# Designing a nanobody against the RCK domain of YidE

The target is the RCK C-terminal domain of the putative transport protein YidE from Escherichia coli O8.

Target sequence: DTSLSTKGTDLRVERVVVTNENVLGKRIRDLHFKERYDVVISRLNRAGVELVASGDISLQFGDILNLVGRPSAIDAVANVLGN

Starting nanobody, numbered sequentially rather than by an antibody scheme: EVQLVESGGGLVQPGGSLTLSCAASGFTVSDSIMAWYRQAPGKKRELVAGILVNGNTLYMDSVKGRFTISRDNAKNSVYLQMNSLRAEDTAVYYCAATVLTELFAFYWGQGTLVTVSS

Predicted starting complex, target first:
């Protein structure tokens, strides 16, 4: 867990595993994490392989996402992903 | 050193049953996300079942009601009970682990072949 300061709040990077059936098969862009939470996926690891975290990628069980955002927003997104 | 060793694969008739075992060493299965994947010839490896740290389970739709994932924390092992087997279940089955205490390190087992004769 690493904290970075930005304009008046800390920006944190946190790793979350995709486990919630309700998000499997949905494209990253269709989850609207940036718009709703101001959270960005900076990295995606699938079964040990680093993938480009583009909006076109559909989430699969076990995907490991690096989330960048404010602590409370990351917690909200983690809950959506199943953490 | 982390190792995942699958066993229990074999040849079985349609409608039959098999139990796959995955013995883990080098990490604790109860602190990890454990899963079974399978890969049929010419196809991509796909999730079959998962078991989360809290014990909640997840299954692909085609195996729900037929397959059961479980774990035995004392034996540091994970199992896949496969019932009502079909020809389309023929594949190499792989145990996989996401080890949360090792910064989400991911490991594959060697695989065990399940053949359902048709």
């Amino acid at each position: 867990d690493t904290s970075l300061s930005t304009k008046g709040t800390d920006l944190r990077v946190e790793r979350v595993v995709v486990t919630n059936e309700n998000v499997l098969g949905k494209r990253i862009r269709d989850l609207h994490f940036k718009e709703r939470y101001d959270v960005v996926i900076s990295r995606l690891n699938r079964a040990g392989v680093e993938l480009v975290a583009s909006g076109d990628i559909s989430l699969q069980f076990g995907d490991i996402l690096n989330l960048v955002g404010r602590p409370s927003a990351i917690d909200a997104v983690a809950n959506v992903l199943g953490n | 050193e982390v190792q995942l060793v699958e066993s229990g694969g074999g040849l079985v008739q349609p409608g039959g049953s098999l139990t796959l075992s995955c013995a883990a060493s080098g990490f604790t299965v109860s602190d990890s996300i454990m899963a079974w994947y399978r890969q049929a010839p010419g196809k991509k490896r796909e999730l079959v079942a998962g078991i989360l740290v809290n014990g909640n389970t997840l299954y692909m739709d085609s195996v729900k009601g037929r397959f059961t994932i479980s774990r035995d924390n004392a034996k540091n092992s994970v199992y896949l009970q496969m019932n009502s087997l079909r020809a389309e279940d023929t594949a190499v089955y792989y145990c996989a682990a996401t080890v949360l205490t090792e910064l989400f390190a991911f490991y594959w087992g060697q695989g065990t072949l399940v053949t359902v004769s048709s």

Every structure and outcome here reflects a computed prediction of the interface, not a laboratory measurement.

## Round 1

Problem: In the binder's CDR3 loop, Phe104 rests against target Arg15, Val17 and Ile64. What is the expected binding outcome of F104V?

Solution: Probably diminished binding, so the starting sequence remains the working design. Valine still reaches target Arg15 and Ile64 but loses Val17. Binder Trp108 gains a hydrogen bond to the backbone of target Ala47, while binder Lys64 loses its salt bridge to target Glu21. In this setting, the smaller side chain may leave too much nonpolar surface uncovered.

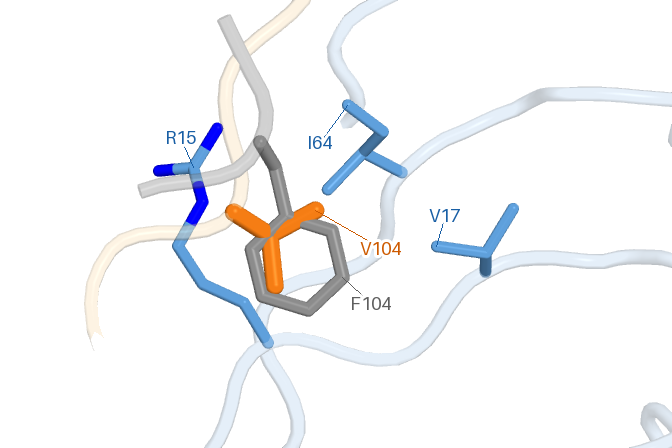
F104V, with the old side chain in gray, the new one in orange, and target Arg15, Val17 and Ile64 in blue. Throughout, dashed lines are the polar contacts of just the one model drawn; a bond that most other predictions lack is treated as absent in the text.

## Round 2

Problem: Binder Phe106, also in CDR3, lies against Ala47 in a target loop. Is F106I predicted to strengthen or weaken binding?

Solution: It is predicted to weaken it greatly, and is dropped. The variant cannot be placed reliably on the target, so its contacts are unknown. Branched isoleucine may be a poor substitute for a flat, nonpolar ring.

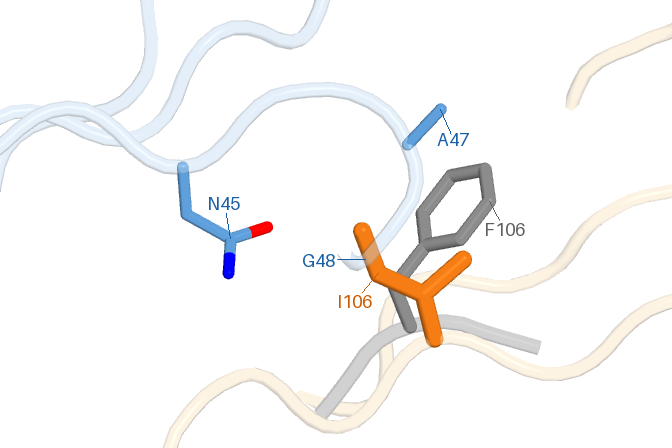
F106I beside target Asn45, Ala47 and Gly48.

## Round 3

Problem: Binder Asn56, in CDR2, makes no consistent contact with the target. Does N56Y make the binder stickier?

Solution: No, it is predicted to be far less sticky, and Asn56 stays. No dependable binding arrangement emerges, and the original contacts do not explain the loss.

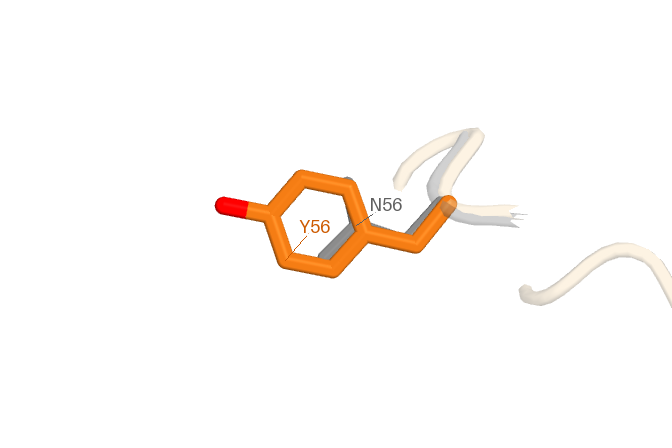
N56Y, with no target residue near enough to draw.

## Round 4

Problem: Binder Ser30, in CDR1, has no regular partner on the target, while Phe104 covers target Arg15, Val17 and Ile64. Are S30G and F104M worth making together?

Solution: Probably not; binding is predicted to fall, and neither is kept. Gly30 finds no partner either, Met104 meets the same residues as the ring did, and binder Thr98 gains packing against target Ile64. These contacts do not explain the decline, and either mutation could be responsible.

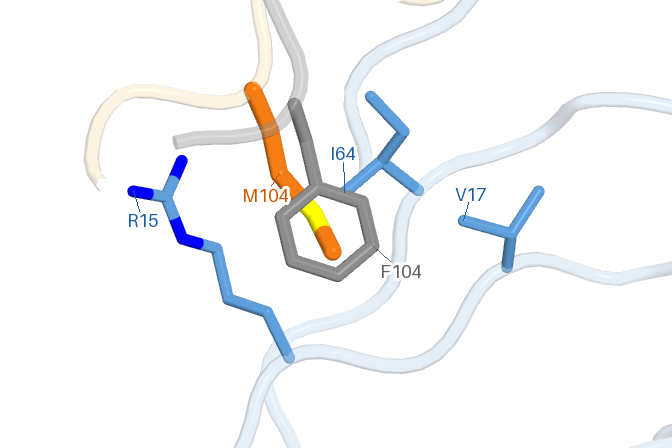
F104M beside target Arg15, Val17 and Ile64.

## Round 5

Problem: Binder Phe106 sits against target Ala47. What verdict would you give F106Y, which adds a hydroxyl to the ring?

Solution: Unfavorable; predicted binding goes down, and Phe106 stays. The modelled complex is too uncertain to show new contacts. Taken with F106I, this suggests a preference for a side chain that is both flat and wholly nonpolar.

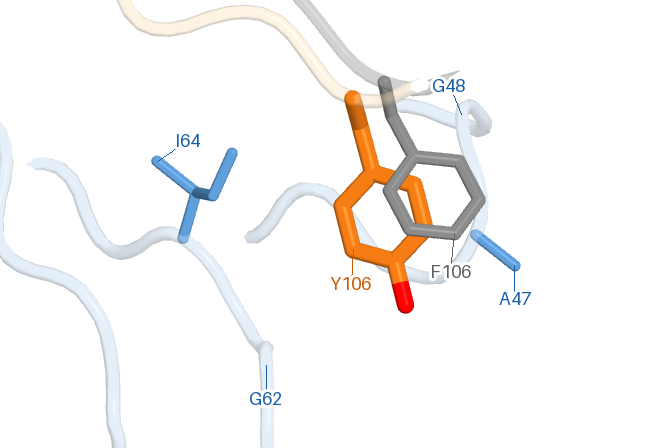
F106Y beside target Ala47, Gly48, Gly62 and Ile64.

## Round 6

Problem: In CDR3, binder Leu103 makes a backbone hydrogen bond to target Arg15, and Phe104 contacts target Arg15, Val17 and Ile64. Would L103E with F104P strengthen the binder's grip?

Solution: No, the predicted grip weakens, and the pair is set aside. Glutamate could in principle attract the target's arginine, but no trustworthy structure emerges to show this. This round alone cannot separate the mutations.

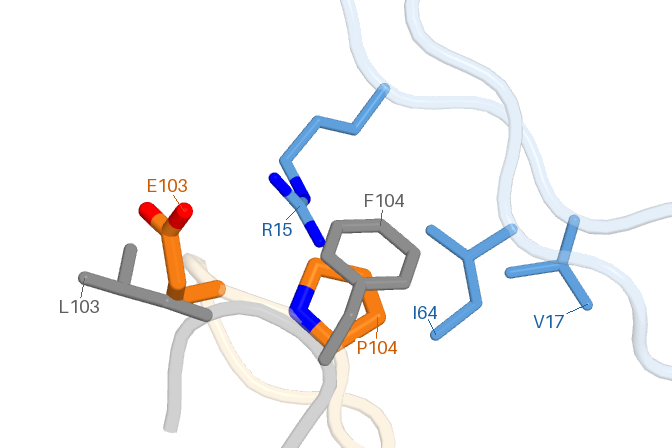
L103E and F104P beside target Arg15, Val17 and Ile64.

## Round 7

Problem: What is the expected outcome of F104P alone, replacing the binder ring that lies across target Arg15, Val17 and Ile64?

Solution: Probably diminished binding, so the working design is unchanged. The binder's placement is uncertain, but proline evidently causes a predicted loss without L103E. It is small and restricts the backbone, which the interface at this stage may be unable to compensate for.

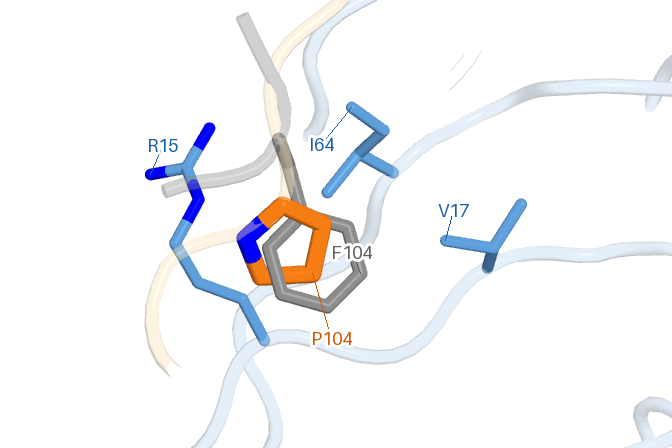
F104P beside target Arg15, Val17 and Ile64.

## Round 8

Problem: Binder Leu103 bonds through its backbone to target Arg15, and Phe104 leans on target Arg15, Val17 and Ile64. Is L103K with F104Q predicted to strengthen or weaken binding?

Solution: The pair is predicted to weaken it sharply and is discarded. No clear complex is modelled. Lysine might repel the target's arginine, or polar glutamine might suit the nonpolar patch poorly.

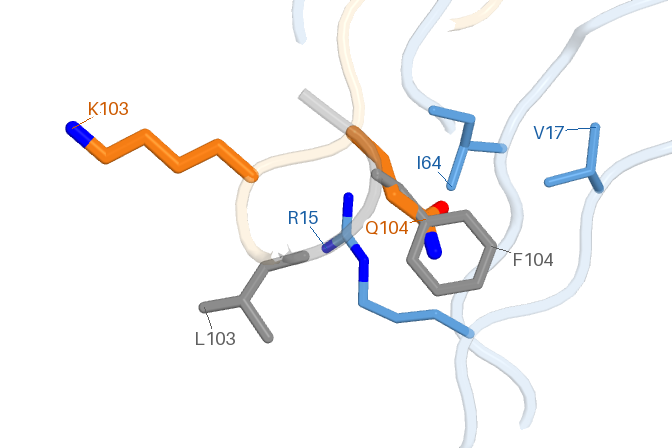
L103K and F104Q beside target Arg15, Val17 and Ile64.

## Round 9

Problem: In CDR3, binder Leu100 only grazes target Val17, while Phe104 contacts target Arg15, Val17 and Ile64. Do L100W and F104E together make the binder stickier?

Solution: No, it is expected to be much less sticky, and neither is retained. Its position on the target is unresolved. Crowding by tryptophan and a charge beside nonpolar residues are both plausible causes.

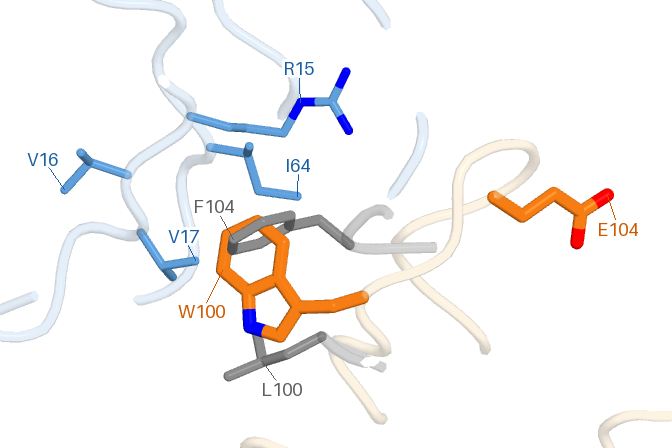
L100W and F104E laid onto the earlier design's pose, with target Arg15, Val16, Val17 and Ile64.

## Round 10

Problem: Binder Leu58, in CDR2, rests on target Glu21 and Phe61, and Thr98, in CDR3, just brushes target Ile64. Are L58H and T98W worth making together?

Solution: Probably, yes. A gain in binding is predicted, and both enter the working design. His58 keeps leucine's packing and adds a hydrogen bond to target Glu21. Trp98 spreads over target Val17, Gly62 and Ile64 and hydrogen-bonds to the Gly62 backbone. Meanwhile, binder Lys64 loses its salt bridge to target Glu21, and binder Phe104 loses target Ile64. Both new rings combine packing with a polar bond, which may outweigh those losses, though neither can be credited alone.

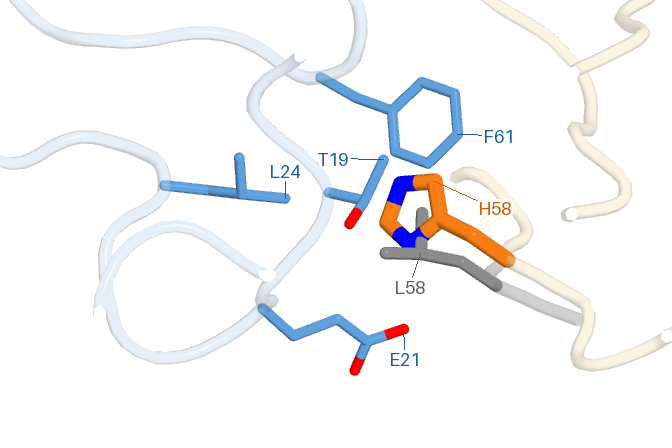
L58H beside target Thr19, Glu21, Leu24 and Phe61.

## Round 11

Problem: Binder His58 hydrogen-bonds to target Glu21 and lies against it and Phe61, while binder Phe104 now rests on target Val17. What verdict would you give H58L with F104P?

Solution: Neutral; predicted binding is about flat, and the pair is not adopted. Leu58 keeps only target Phe61, Pro104 meets target Arg15 and Val17, and binder Leu103 loses its backbone bond to Arg15. Since proline was costly earlier, binder Trp98 may have made the ring at 104 less necessary.

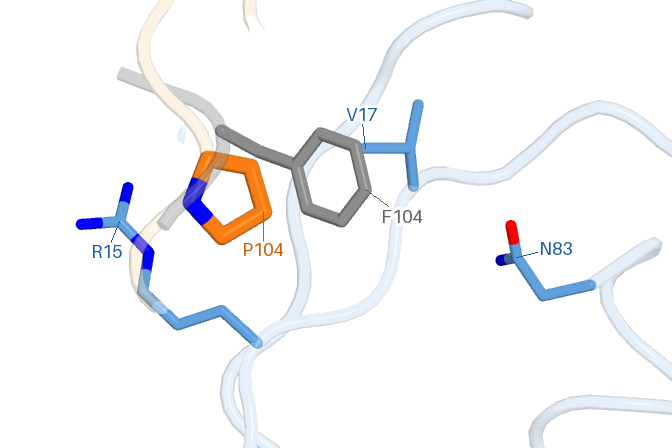
F104P beside target Arg15, Val17 and Asn83.

## Round 12

Problem: Binder Leu52, in CDR2, nestles against target Thr19 and Phe61. Would L52Y strengthen the grip?

Solution: No, the predicted grip is far weaker, and the mutation is rejected. The variant has no convincing placement, perhaps because tyrosine is too large for this space.

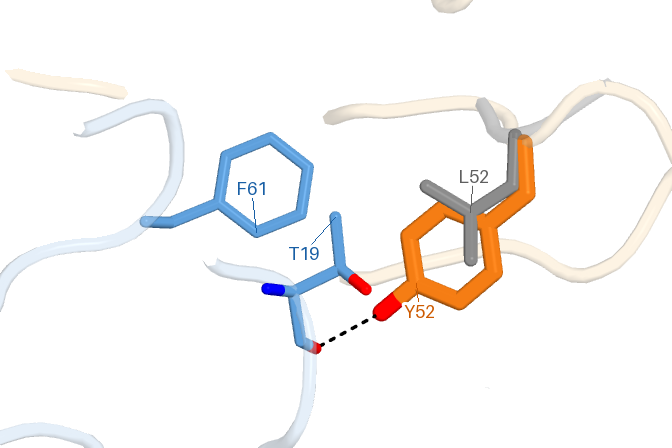
L52Y beside target Thr19 and Phe61.

## Round 13

Problem: Binder Ile33, in CDR1, touches target Val17 and Phe61. What is the expected outcome of I33L?

Solution: Probably little change in binding, so Ile33 stays. Leucine keeps target Phe61 but lets go of Val17, while binder Phe104 regains target Ile64. A similarly sized nonpolar residue seems simply to redistribute the packing.

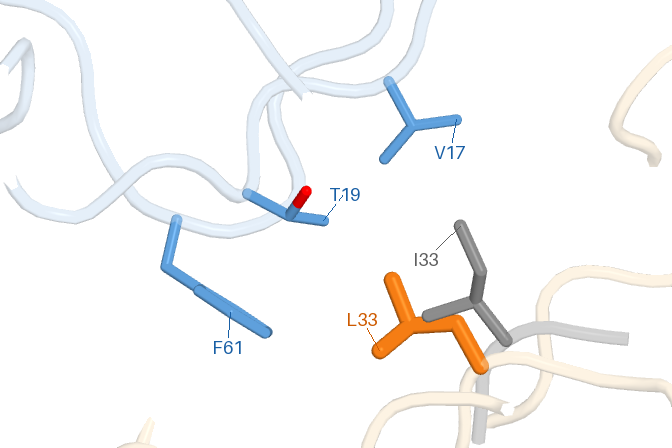
I33L beside target Val17, Thr19 and Phe61.

## Round 14

Problem: Return to binder Leu52, against target Thr19 and Phe61. Is L52F predicted to strengthen or weaken binding?

Solution: It is predicted to weaken it severely and is not kept. Again, no reliable complex emerges. Phenylalanine lacks tyrosine's hydroxyl, so the bulky ring is the likelier problem in both.

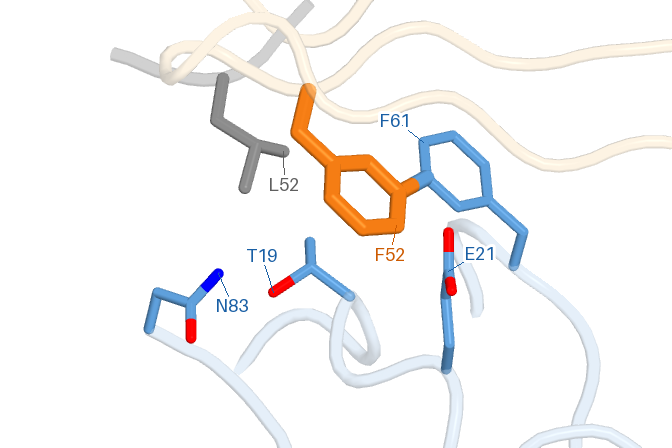
L52F beside target Thr19, Glu21, Phe61 and Asn83.

## Round 15

Problem: L52V shortens the binder side chain that meets target Thr19 and Phe61. Does it make the binder stickier?

Solution: Yes, it is predicted to be stickier, and Val52 joins the working design. Valine touches the same target residues, so contacts alone do not explain the gain. Together with the aromatic substitutions, it suggests a tight space that suits a compact side chain.

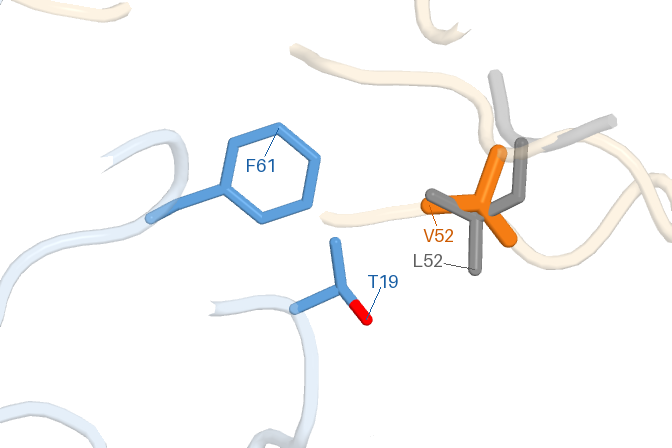
L52V beside target Thr19 and Phe61.

## Round 16

Problem: In CDR2, binder Gly50 skims target Phe61. Binder His58 hydrogen-bonds to target Glu21 and now lies against Glu21, Leu24 and Phe61. Are G50V and H58F worth making together?

Solution: Probably not; binding is predicted to fall steeply, and both are dropped. The new contacts cannot be read with confidence. Valine may crowd target Phe61, and phenylalanine cannot make histidine's hydrogen bond, but their shares of the loss are unknown.

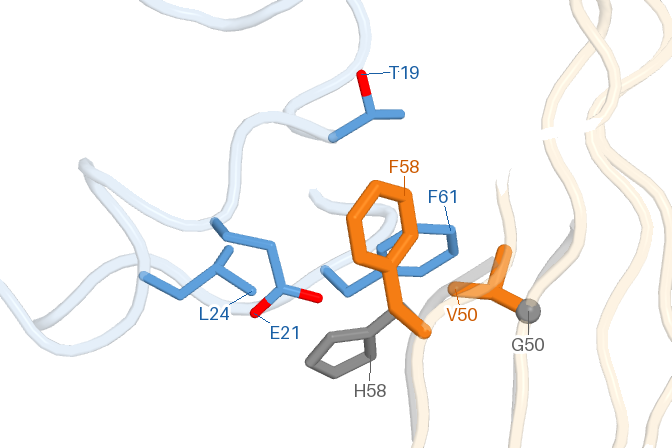
G50V and H58F laid onto the earlier design's pose, with target Thr19, Glu21, Leu24 and Phe61.

## Round 17

Problem: The working design carries Val52, His58 and Trp98, and its Phe104 rests on target Val17. What verdict would you give F104V here?

Solution: Favorable; predicted binding goes up, and Val104 is kept. It contacts target Arg15, Val17 and Ile64 and makes a backbone hydrogen bond to Arg15, while binder Leu103 loses its own. The same mutation was unfavorable in round 1. Perhaps, with binder Trp98 now covering the nonpolar patch, a small residue fits alongside it better than another ring.

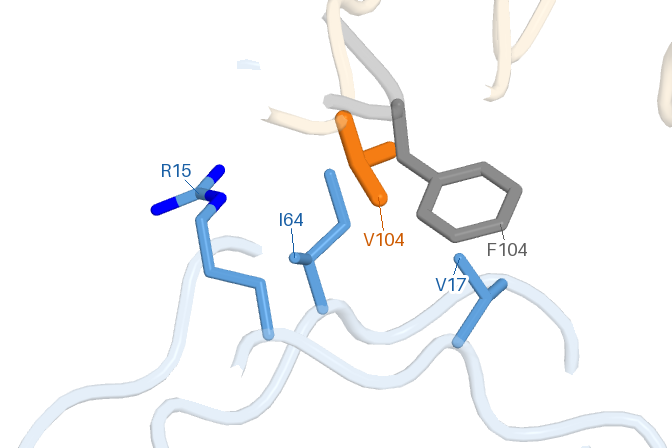
F104V beside target Arg15, Val17 and Ile64.

## Round 18

Problem: Binder Ile33 sits against target Val17 and Phe61. Would I33D strengthen the grip?

Solution: No, the predicted grip weakens, and Ile33 remains. Aspartate makes only glancing contact with target Val17 and Thr19, although binder Leu103 gains packing against target Arg15. A short, charged side chain is probably a poor match for this nonpolar surface.

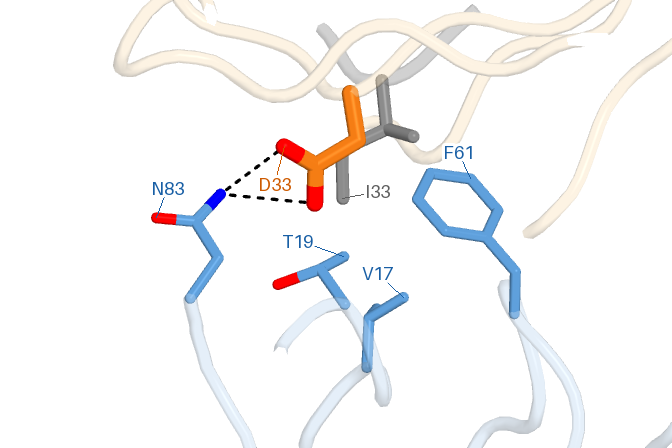
I33D beside target Val17, Thr19, Phe61 and Asn83.

## Round 19

Problem: Binder Asn54, in CDR2, has no lasting target contact, and Leu103, in CDR3, only brushes target Arg15. What is the expected outcome of N54S with L103E?

Solution: Probably about the same binding, so neither is adopted. Ser54 remains unengaged, and Glu103 scarcely reaches target Arg15. Nearby opposite charges do not guarantee a salt bridge.

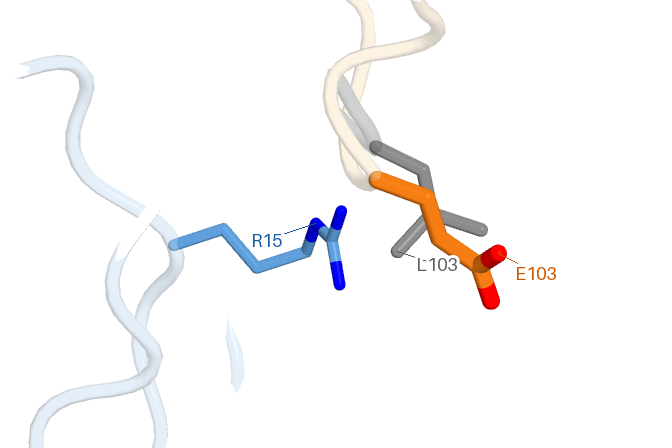
L103E beside target Arg15.

## The final design and what the target wants

The best design comes from round 17 and carries L52V, L58H, T98W and F104V. It is predicted to bind far better than the start, with a confidently modelled interface.

Final sequence: EVQLVESGGGLVQPGGSLTLSCAASGFTVSDSIMAWYRQAPGKKRELVAGIVVNGNTHYMDSVKGRFTISRDNAKNSVYLQMNSLRAEDTAVYYCAAWVLTELVAFYWGQGTLVTVSS

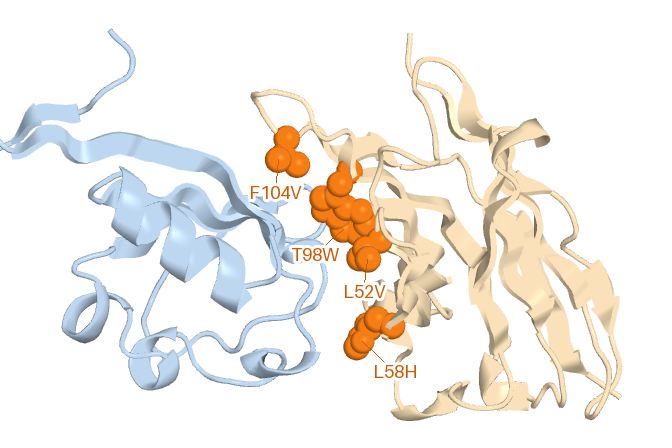
The whole final complex, with the target in pale blue, the binder in pale orange, and side chains that differ from the start as orange spheres.

The predictions favor nonpolar cover for Val17 and Ile64 on the target's strands, supported by hydrogen bonds. Binder Trp98 supplies a broad ring and a bond to the backbone of target Gly62. Beside it, compact Val104 adds packing and a backbone bond to target Arg15, though valine is favored only once the other mutations are present.

Around target Phe61, the predictions favor modest aliphatic side chains on the binder: isoleucine or leucine at 33 and valine at 52, alongside framework Leu47. Binder His58, adopted together with Trp98, also packs here and hydrogen-bonds to Glu21 in a target helix. At the target's Ala47 and Gly48 loop, phenylalanine is the best residue tried at binder position 106, with framework Tyr37 and Trp108 also touching Ala47.

The predictions disfavor aromatic rings at binder position 52, aspartate at 33, tyrosine at 56, and isoleucine or tyrosine at 106. Glutamine or glutamate at 104, and G50V with H58F, also look best avoided, although that evidence comes only from paired mutations.